The starting design is a 71-residue minibinder modelled against a nitroreductase from Actinomycetota.

Target: MAEPIWGDWGPKLMNKAHWVVLTLSGGRLLNKPFGMPLVELHTVGRKSGLPRSCYLTTPVHDDQRIVLVASKGGDDRHPDWYRNLVASPDAELVLDGERLRVHARTATPDEKAELWPQVVKAYRGYANYQKRTTRDIPLVICELV

Starting binder: EIDFENMTSEEMEVLAAIVAIAILKKNGKGKASKEEIKELAKELEILMAFFGFDGDYKEELEDLLEAFLEQ

Folding the sequences together gives this model.
Amino acid sequence: MAEPIWGDWGPKLMNKAHWVVLTLSGGRLLNKPFGMPLVELHTVGRKSGLPRSCYLTTPVHDDQRIVLVASKGGDDRHPDWYRNLVASPDAELVLDGERLRVHARTATPDEKAELWPQVVKAYRGYANYQKRTTRDIPLVICELV
Amino acid sequence: EIDFENMTSEEMEVLAAIVAIAILKKNGKGKASKEEIKELAKELEILMAFFGFDGDYKEELEDLLEAFLEQ
Repeated sequence: MAEPIWGDWGPKLMNKAHWVVLTLSGGRLLNKPFGMPLVELHTVGRKSGLPRSCYLTTPVHDDQRIVLVASKGGDDRHPDWYRNLVASPDAELVLDGERLRVHARTATPDEKAELWPQVVKAYRGYANYQKRTTRDIPLVICELV
Repeated sequence: EIDFENMTSEEMEVLAAIVAIAILKKNGKGKASKEEIKELAKELEILMAFFGFDGDYKEELEDLLEAFLEQ
């Protein structure tokens, strides 16, 4: 039950600006909003060979694996980080301040069928992203080494 | 009106950049260094990640921020 306080304060654009200010300055959304921890993923660029990094979240993880969603917000193209991991699946990521070595692989269709309900439970927007595209959004299982 | 679950990543990038620029201008910053732009792009990518966009947006965000600041 979230009432948008910003609708009471003026034009729609100012409501959007105010929301981002609270997000950037609040800190709590940047920690673990919606139960999805932040992941800093380090890959090797498949074309350049150079180090790349990006920030993601993980909707499902445990002591042995970290699941990533190659959603790119429902874009028809895979995100570059996914293409990088397919080419070079041994990678590092930072989760909860801890640097971890992982081996990444794409979930099989059966694994995705079992994980997808948990992914959507963590953030329902993933279902909307899947509707936006005919691409079968990959789930990436990063296994700790 | 704000339905982040139905926004494309391109729409979210533009919105985030516009808001970041508005915040910078309200705080008296008319310009930003390349280092400040890179840090801001990183923070905006983190914001996008929390909405499940799960991409690599830093370079696109840097370009947008530079374009808006030079406006």

The binder's first helix rests on target Lys16, Ala17, Val20 and Val21, while its second lies against the target strand from Cys54 to Thr57. The following loop, binder Gly52 to Asp54, hydrogen-bonds to target Ser71 through Gly73. Every structure here is predicted, and every verdict on binding is computed from those structures, not measured.

All changes are to the binder. Each mutant is built on, and compared with, the best design so far: the incumbent.

## Mutant 1

Problem: Ile23 touches target Val21, Phe50 lies against target Leu30, Pro33, Leu38 and Thr57, and Phe53 against target Gly73 and Tyr129. Is the predicted effect of Ile23Tyr, Phe50Ile and Phe53Tyr on affinity positive, negative, or null?

Solution: Strongly negative. The binder has no reliable placement, so new contacts cannot be read and no single change can be blamed.

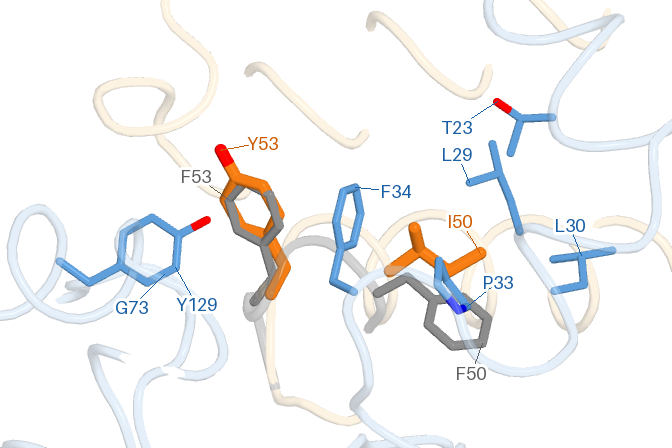
Phe50Ile and Phe53Tyr, overlaid on the earlier pose near target Leu30 and Tyr129, with old side chains gray, new ones orange and target residues blue. Throughout, dashed lines are the polar contacts of just the one model drawn; a bond that most other predictions lack is treated as absent in the text.

## Mutant 2

Problem: Loop residue Gly55 grazes the target strand, Pro79 and Trp81. Is Gly55Phe a predicted improvement over the incumbent?

Solution: No, it is a long step backward, with no dependable pose. The loop may lack room for a ring, or need glycine's backbone freedom.

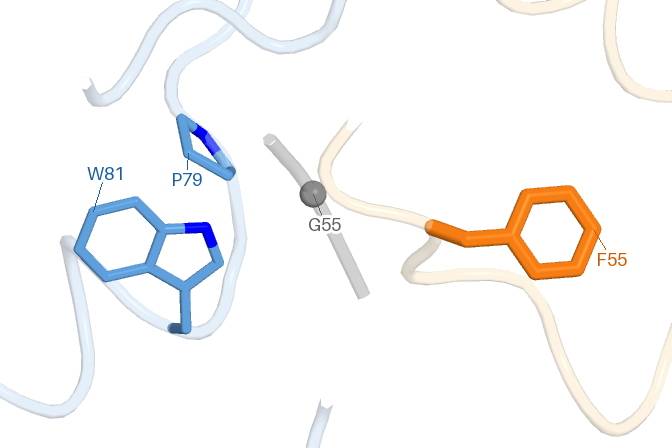
Gly55Phe beside target Pro79 and Trp81.

## Mutant 3

Problem: Glu45 touches target Cys54 and hydrogen-bonds to the backbone of target Tyr55, Leu47 brushes target Val20, and Glu59 pairs with target Arg52. With Glu45Phe, Leu47Phe and Glu59Val, would predicted binding get stronger?

Solution: No, it would weaken sharply, and the placement becomes uncertain. Giving up a hydrogen bond and a salt bridge is a plausible cause.

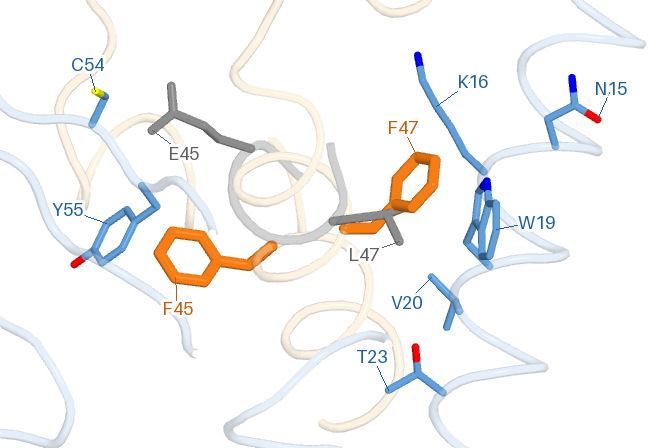
Leu47Phe and Glu45Phe with target Val20, Cys54 and Tyr55.

## Mutant 4

Problem: Glu1 skims target Lys12, Phe50 occupies the patch around target Leu30, and Gly52 bonds through its backbone to target Ser71. A quick check on Glu1Gln, Phe50Leu and Gly52Leu: predicted gain, loss, or wash?

Solution: A heavy loss, without a trustworthy pose. Leucine in place of glycine may distort the loop's entrance, though that change is not isolated.

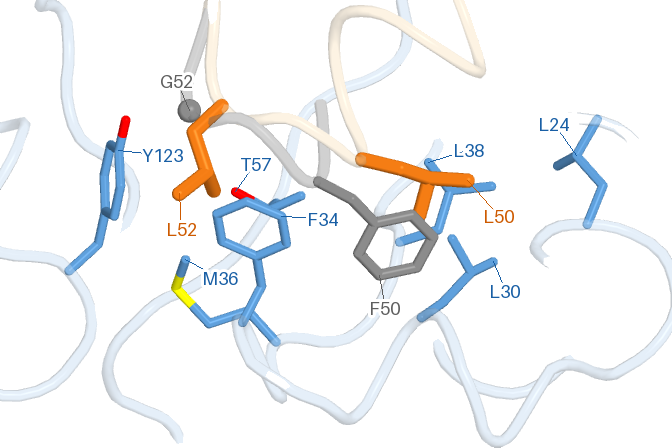
Phe50Leu and Gly52Leu near target Phe34, Thr57 and Tyr123.

## Mutant 5

Problem: Glu5 forms a salt bridge with target Arg124, Leu47 grazes target Val20, and Ala49 sits against target Leu56. Is the mutant with Glu5Met, Leu47Arg and Ala49Val a stronger predicted binder than the incumbent?

Solution: No, far weaker, and no clear pose emerges. A charge beside a hydrophobic surface, or branching close to the strand, could be responsible.

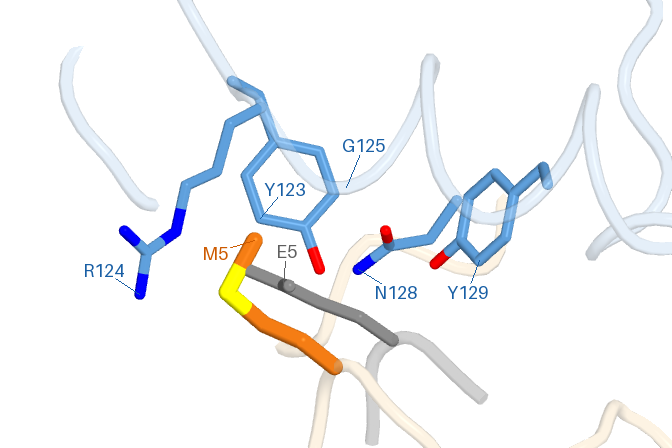
Glu5Met beside target Tyr123, Arg124 and Asn128.

## Mutant 6

Problem: Thr8 and Gly55 make only glancing contacts, whereas Asp54 hydrogen-bonds to target Ser71 and Tyr126. Is the computed effect of Thr8Phe, Asp54Val and Gly55Val on affinity positive, negative, or null?

Solution: Very negative, with the binder's position unresolved. Valine cannot supply aspartate's side-chain hydrogen bonds, and consecutive valines may strain the loop.

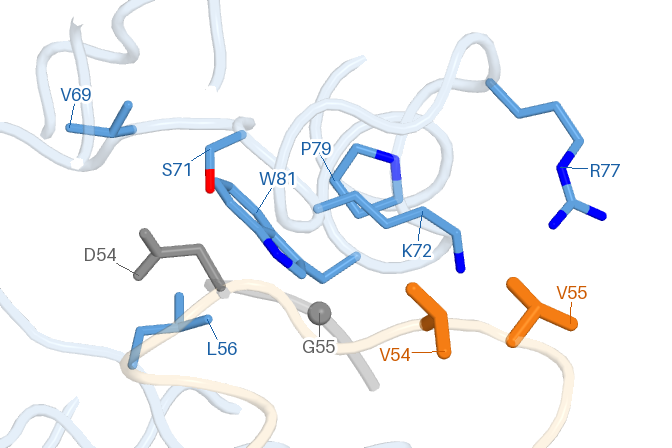
Asp54Val and Gly55Val, overlaid on the earlier pose near target Ser71 and Trp81.

## Mutant 7

Problem: Ile2, in the binder's opening loop, only just reaches target Lys16. Does Ile2Asp improve on the incumbent's predicted binding?

Solution: No, it falls far behind and has no reliable pose. So faint a contact does not explain so large a drop.

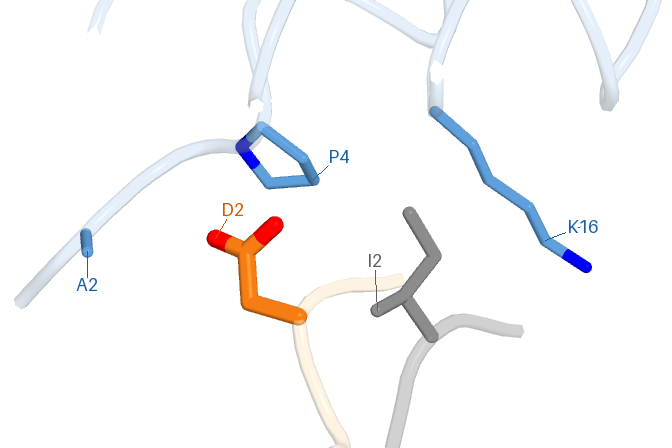
Ile2Asp, overlaid on the earlier pose near target Ala2, Pro4 and Lys16.

## Mutant 8

Problem: Leu47 brushes target Val20, Phe50 fills the patch around target Leu30, and Asp54 bonds to target Ser71 and Tyr126. If the binder carried Leu47Phe, Phe50Leu and Asp54Asn, would modelled binding get stronger?

Solution: Yes, it would, and this mutant becomes the incumbent. Phe47 now presses on target Val20, while Leu50 touches its patch only lightly. Asn54 keeps aspartate's bonds, rests on target Leu56 and adds hydrogen bonds to the backbone of target Thr57 and Val69. Elsewhere, binder Ser9 gains a bond to the backbone of target Lys72. An amide can donate hydrogen bonds as well as accept them, which probably suits this backbone-lined site, but the three changes share the credit.

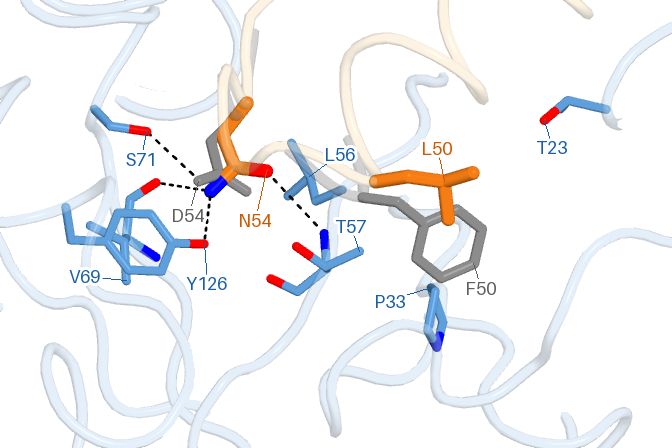
Asp54Asn and Phe50Leu with target Pro33, Thr57, Val69 and Ser71.

## Mutant 9

Problem: Ala49 nestles against target Tyr55 and Leu56, Phe51 against target Phe34, and Phe53 against target Gly73 and Tyr129. Ala49Met, Phe51Leu and Phe53Lys: predicted gain, loss, or wash?

Solution: A large loss, with no convincing placement. Removing two rings while enlarging a closely fitted alanine probably spoils the match in shape.

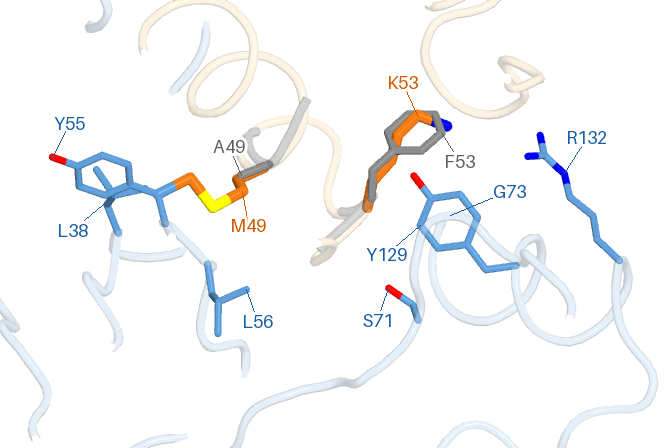
Phe53Lys and Ala49Met near target Tyr55, Leu56 and Tyr129.

## Mutant 10

Problem: Glu1 and Ala22 have no lasting target contact, and Phe47 leans on target Val20. Do Glu1Arg, Ala22Val and Phe47Val make a stronger predicted binder?

Solution: No, a weaker one. The binder shifts, Val47 meets target Ala17, and binder Leu15 leaves target Lys16. Arg1 lands beside target Arg28. Repulsion between these arginines and loss of the ring may both contribute.

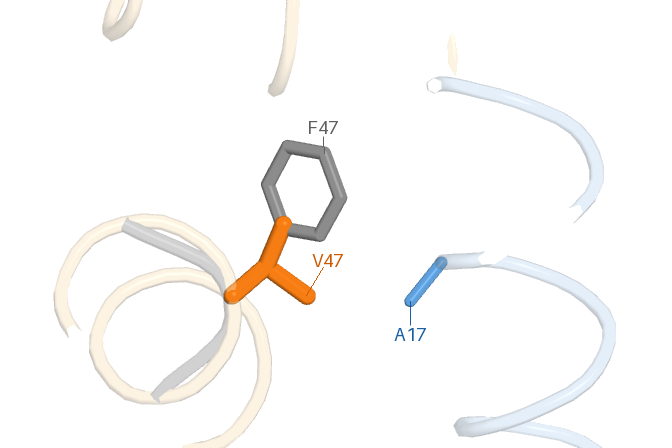
Phe47Val beside target Ala17, with the old binder overlaid on the new pose.

## Mutant 11

Problem: Ile2 now rests on target Lys16, Ile23 skims target Leu24, and Phe53 covers target Gly73 and Tyr129. Is the expected effect of Ile2Leu, Ile23Val and Phe53Gly on affinity positive, negative, or null?

Solution: Strongly negative, although Leu2 adds contacts with target Asn15 and Trp19. Gly53 keeps the backbone bonds but loses the ring's packing, and binder Asn54 and Asp56 lose bonds to target Ser71 and Trp81, respectively. The ring may therefore help brace the whole loop.

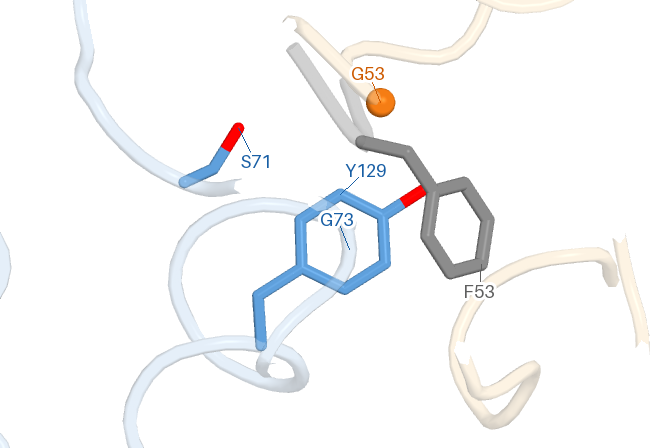
Phe53Gly with target Ser71, Gly73 and Tyr129.

## Mutant 12

Problem: Leu44 has no regular target partner, Leu50 grazes target Phe34 and its neighbors, and Asn54 bonds to target Thr57, Val69, Ser71 and Tyr126. Are Leu44Tyr, Leu50Asn and Asn54Val a predicted improvement?

Solution: No, a big step backward, leaving the pose in doubt. Losing the amide at 54 and putting a polar group by a hydrophobic patch are both likely costs.

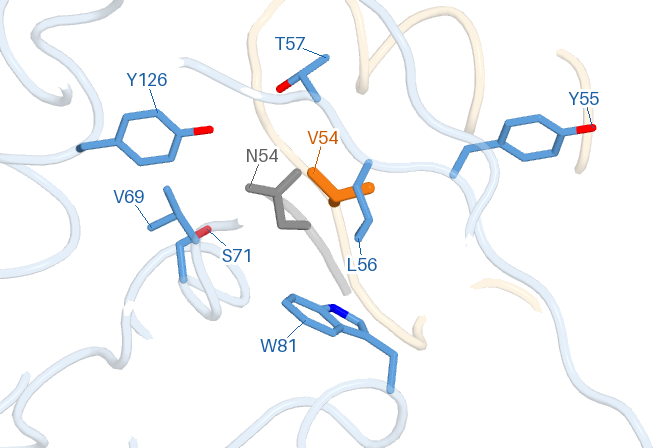
Asn54Val, overlaid on the earlier pose among target Thr57, Val69, Ser71 and Tyr126.

## Mutant 13

Problem: Phe47 contacts target Val20, Phe53 contacts target Tyr129, and Asn54 holds its network around target Ser71. With Phe47Ile, Phe53Ala and Asn54Asp, would predicted binding strengthen?

Solution: No, it would weaken greatly, with no secure placement. The missing rings and the lost hydrogen-bond donor could each matter.

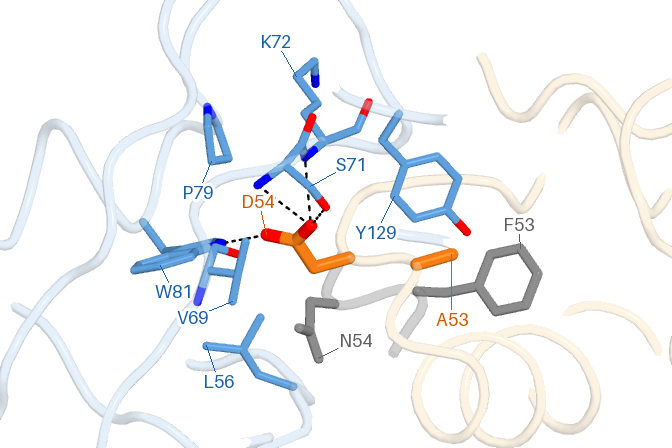
Asn54Asp and Phe53Ala near target Val69, Ser71 and Tyr129.

## Mutant 14

Problem: Glu5, in the opening loop, makes a salt bridge with target Arg124 and touches target Gly125. A quick check on Glu5Leu: predicted gain, loss, or wash?

Solution: A gain, and the change is carried forward. Leu5 lies against target Tyr123 and Arg124, and its backbone bonds to target Arg132. Exposed salt bridges are often worth little because water competes for both charges, so nonpolar packing plausibly serves better here.

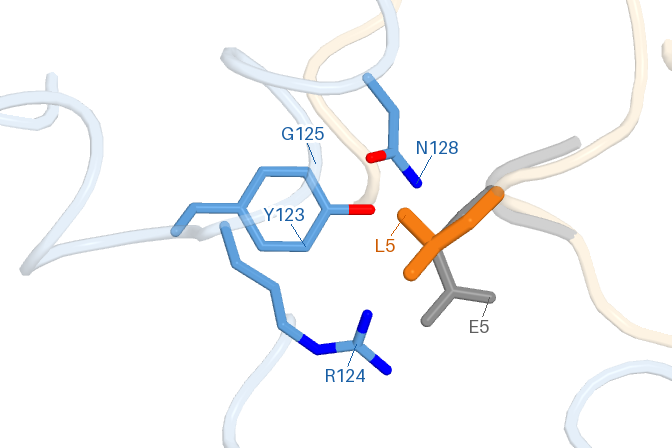
Glu5Leu beside target Tyr123 and Arg124, with the old binder overlaid on the new pose.

## Mutant 15

Problem: Ala22 and Lys26, in the first helix, lack consistent target contacts, while Phe53 sits on target Gly73 and Tyr129. Do Ala22Ile, Lys26Glu and Phe53Tyr give a stronger predicted binder?

Solution: No, a roughly equivalent one, so the incumbent stays. Tyr53 reproduces phenylalanine's contacts, and Glu26 just reaches target Lys16. The pose shifts, with binder Val19 trading target Val20 for Leu13. The added hydroxyl appears to be tolerated.

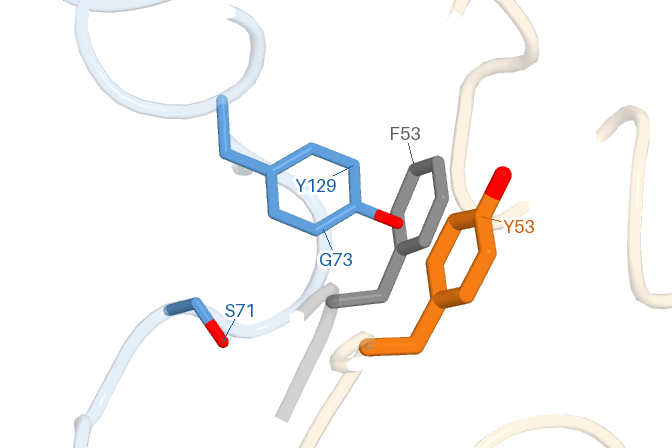
Phe53Tyr with target Ser71, Gly73 and Tyr129.

## Mutant 16

Problem: Lys29 has no stable target partner, Phe51 bonds through its backbone to target Tyr123 and Tyr129, and Asn54 reaches the backbone of target Thr57 and Val69. Is the predicted effect of Lys29Arg, Phe51Tyr and Asn54Asp positive, negative, or null?

Solution: Strongly negative. Arg29 remains unengaged and Tyr51 keeps the backbone bonds, but Asp54 loses target Val69, and binder Ser9 loses target Lys72. This supports a need for a donor at 54, although the hydroxyl at 51 may also carry a cost.

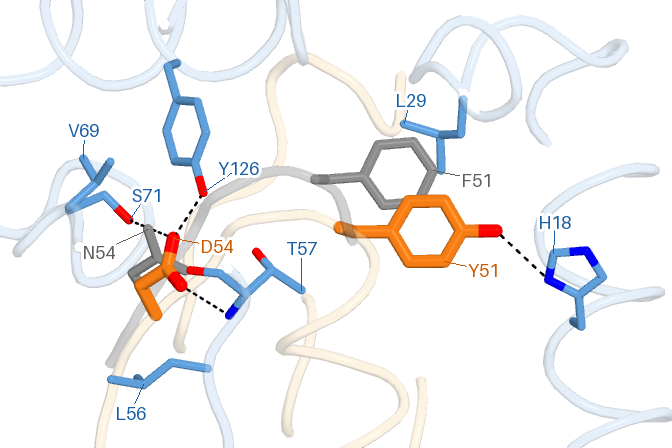
Asn54Asp and Phe51Tyr with target Thr57, Val69, Ser71 and Tyr126.

## Mutant 17

Problem: Glu10 makes no persistent target contact, Phe53 lies on target Tyr129, and Asp56 bonds to the backbone of target Asp80 and Trp81, despite the like charge of Asp80. Do Glu10Gln, Phe53Arg and Asp56Leu improve predicted binding?

Solution: No, they set it far back and leave no credible pose. Any relief from repulsion seems outweighed by losing the ring and aspartate's hydrogen bonds.

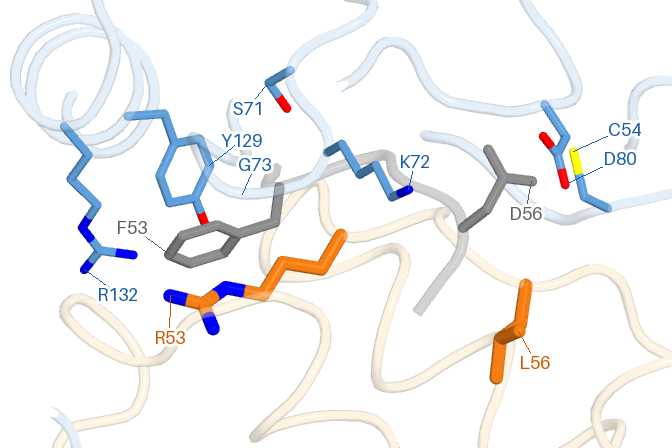
Phe53Arg and Asp56Leu near target Gly73, Asp80 and Tyr129.

## Mutant 18

Problem: Glu1 and Glu39 have no firm target contacts. Ala49 fits against target Tyr55 and Leu56, its backbone bonded to target Thr57. With Glu1Asp, Glu39Lys and Ala49Leu, would computed binding get stronger?

Solution: No, it would be far weaker, with the placement unsettled. Valine, methionine and leucine at 49 all appear in losing mutants, suggesting limited room, though none is tested alone.

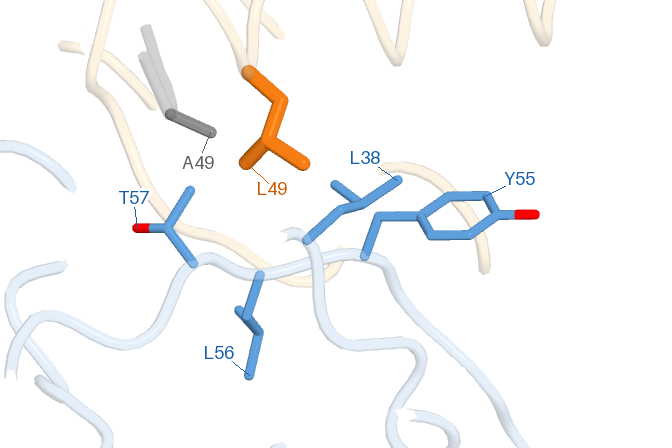
Ala49Leu among target Leu38, Tyr55, Leu56 and Thr57.

## Mutant 19

Problem: Asn6 brushes target Arg132, Lys26 has no regular target partner, and Phe53 rests on target Gly73 and Tyr129. Is the mutant with Asn6Asp, Lys26Glu and Phe53Tyr a stronger predicted binder than the incumbent?

Solution: Yes, stronger, and all three changes are kept. Asp6 forms a salt bridge with target Lys16, Glu26 stays unengaged, Tyr53 preserves the ring's contacts, and binder Leu5 gains target Asn128. Because the other two changes also appear in the neutral mutant 15, Asn6Asp is the likeliest contributor, but Ala22Ile in that mutant prevents a clean comparison.

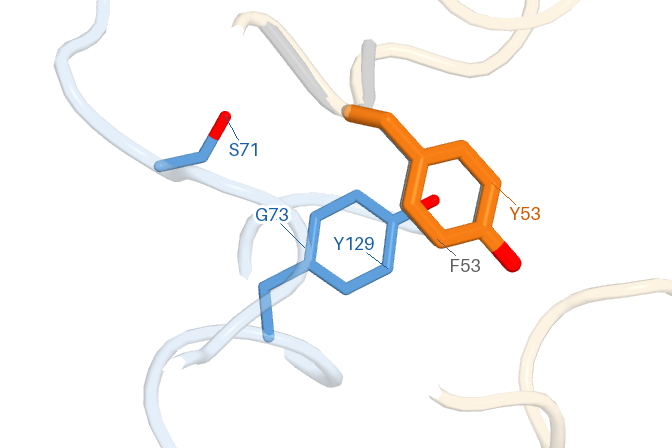
Phe53Tyr beside target Ser71, Gly73 and Tyr129.

## What the target wants

The best design overall is mutant 19, predicted to bind far better than the start, with a confidently modelled interface. It carries Glu5Leu, Asn6Asp, Lys26Glu, Leu47Phe, Phe50Leu, Phe53Tyr and Asp54Asn.

Final binder: EIDFLDMTSEEMEVLAAIVAIAILKENGKGKASKEEIKELAKELEIFMALFGYNGDYKEELEDLLEAFLEQ

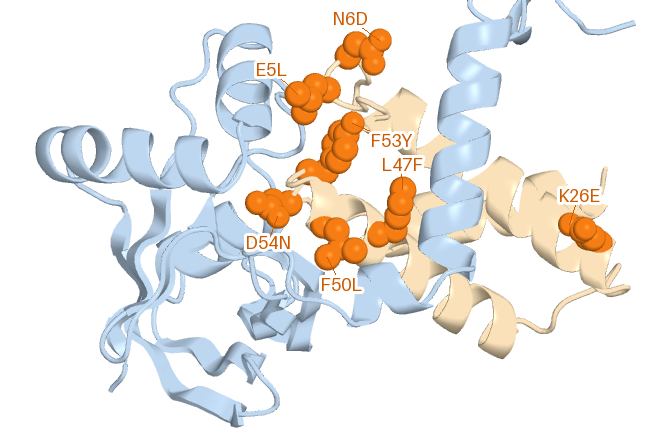
The final complex, with the target pale blue, the binder pale orange and side chains that differ from the start as orange spheres.

The predictions favor a closely fitted loop at binder positions 52 to 56. That means phenylalanine or tyrosine at 53 against target Gly73 and Tyr129, asparagine at 54 to bond with the backbone of target Thr57 and Val69, and glycine at 55. Binder Gly52 and Asp56 also seem worth keeping.

On the binder's helices, they favor a small alanine at 49 beside the target strand and phenylalanine at 47 on target Val20, with hydrophobic Leu15, Val19, Ile46 and Leu50 completing the surface. In the opening loop, they favor hydrophobic residues at 2 and 5, and probably an acid at 6 facing target Lys16.

They disfavor aspartate at 2, bulk at 49, 52 or 55, removal of the ring at 47 or 53, and loss of the amide at 54. Only the lessons at 2, 5 and 55 rest on single changes; the others are inferred from combinations.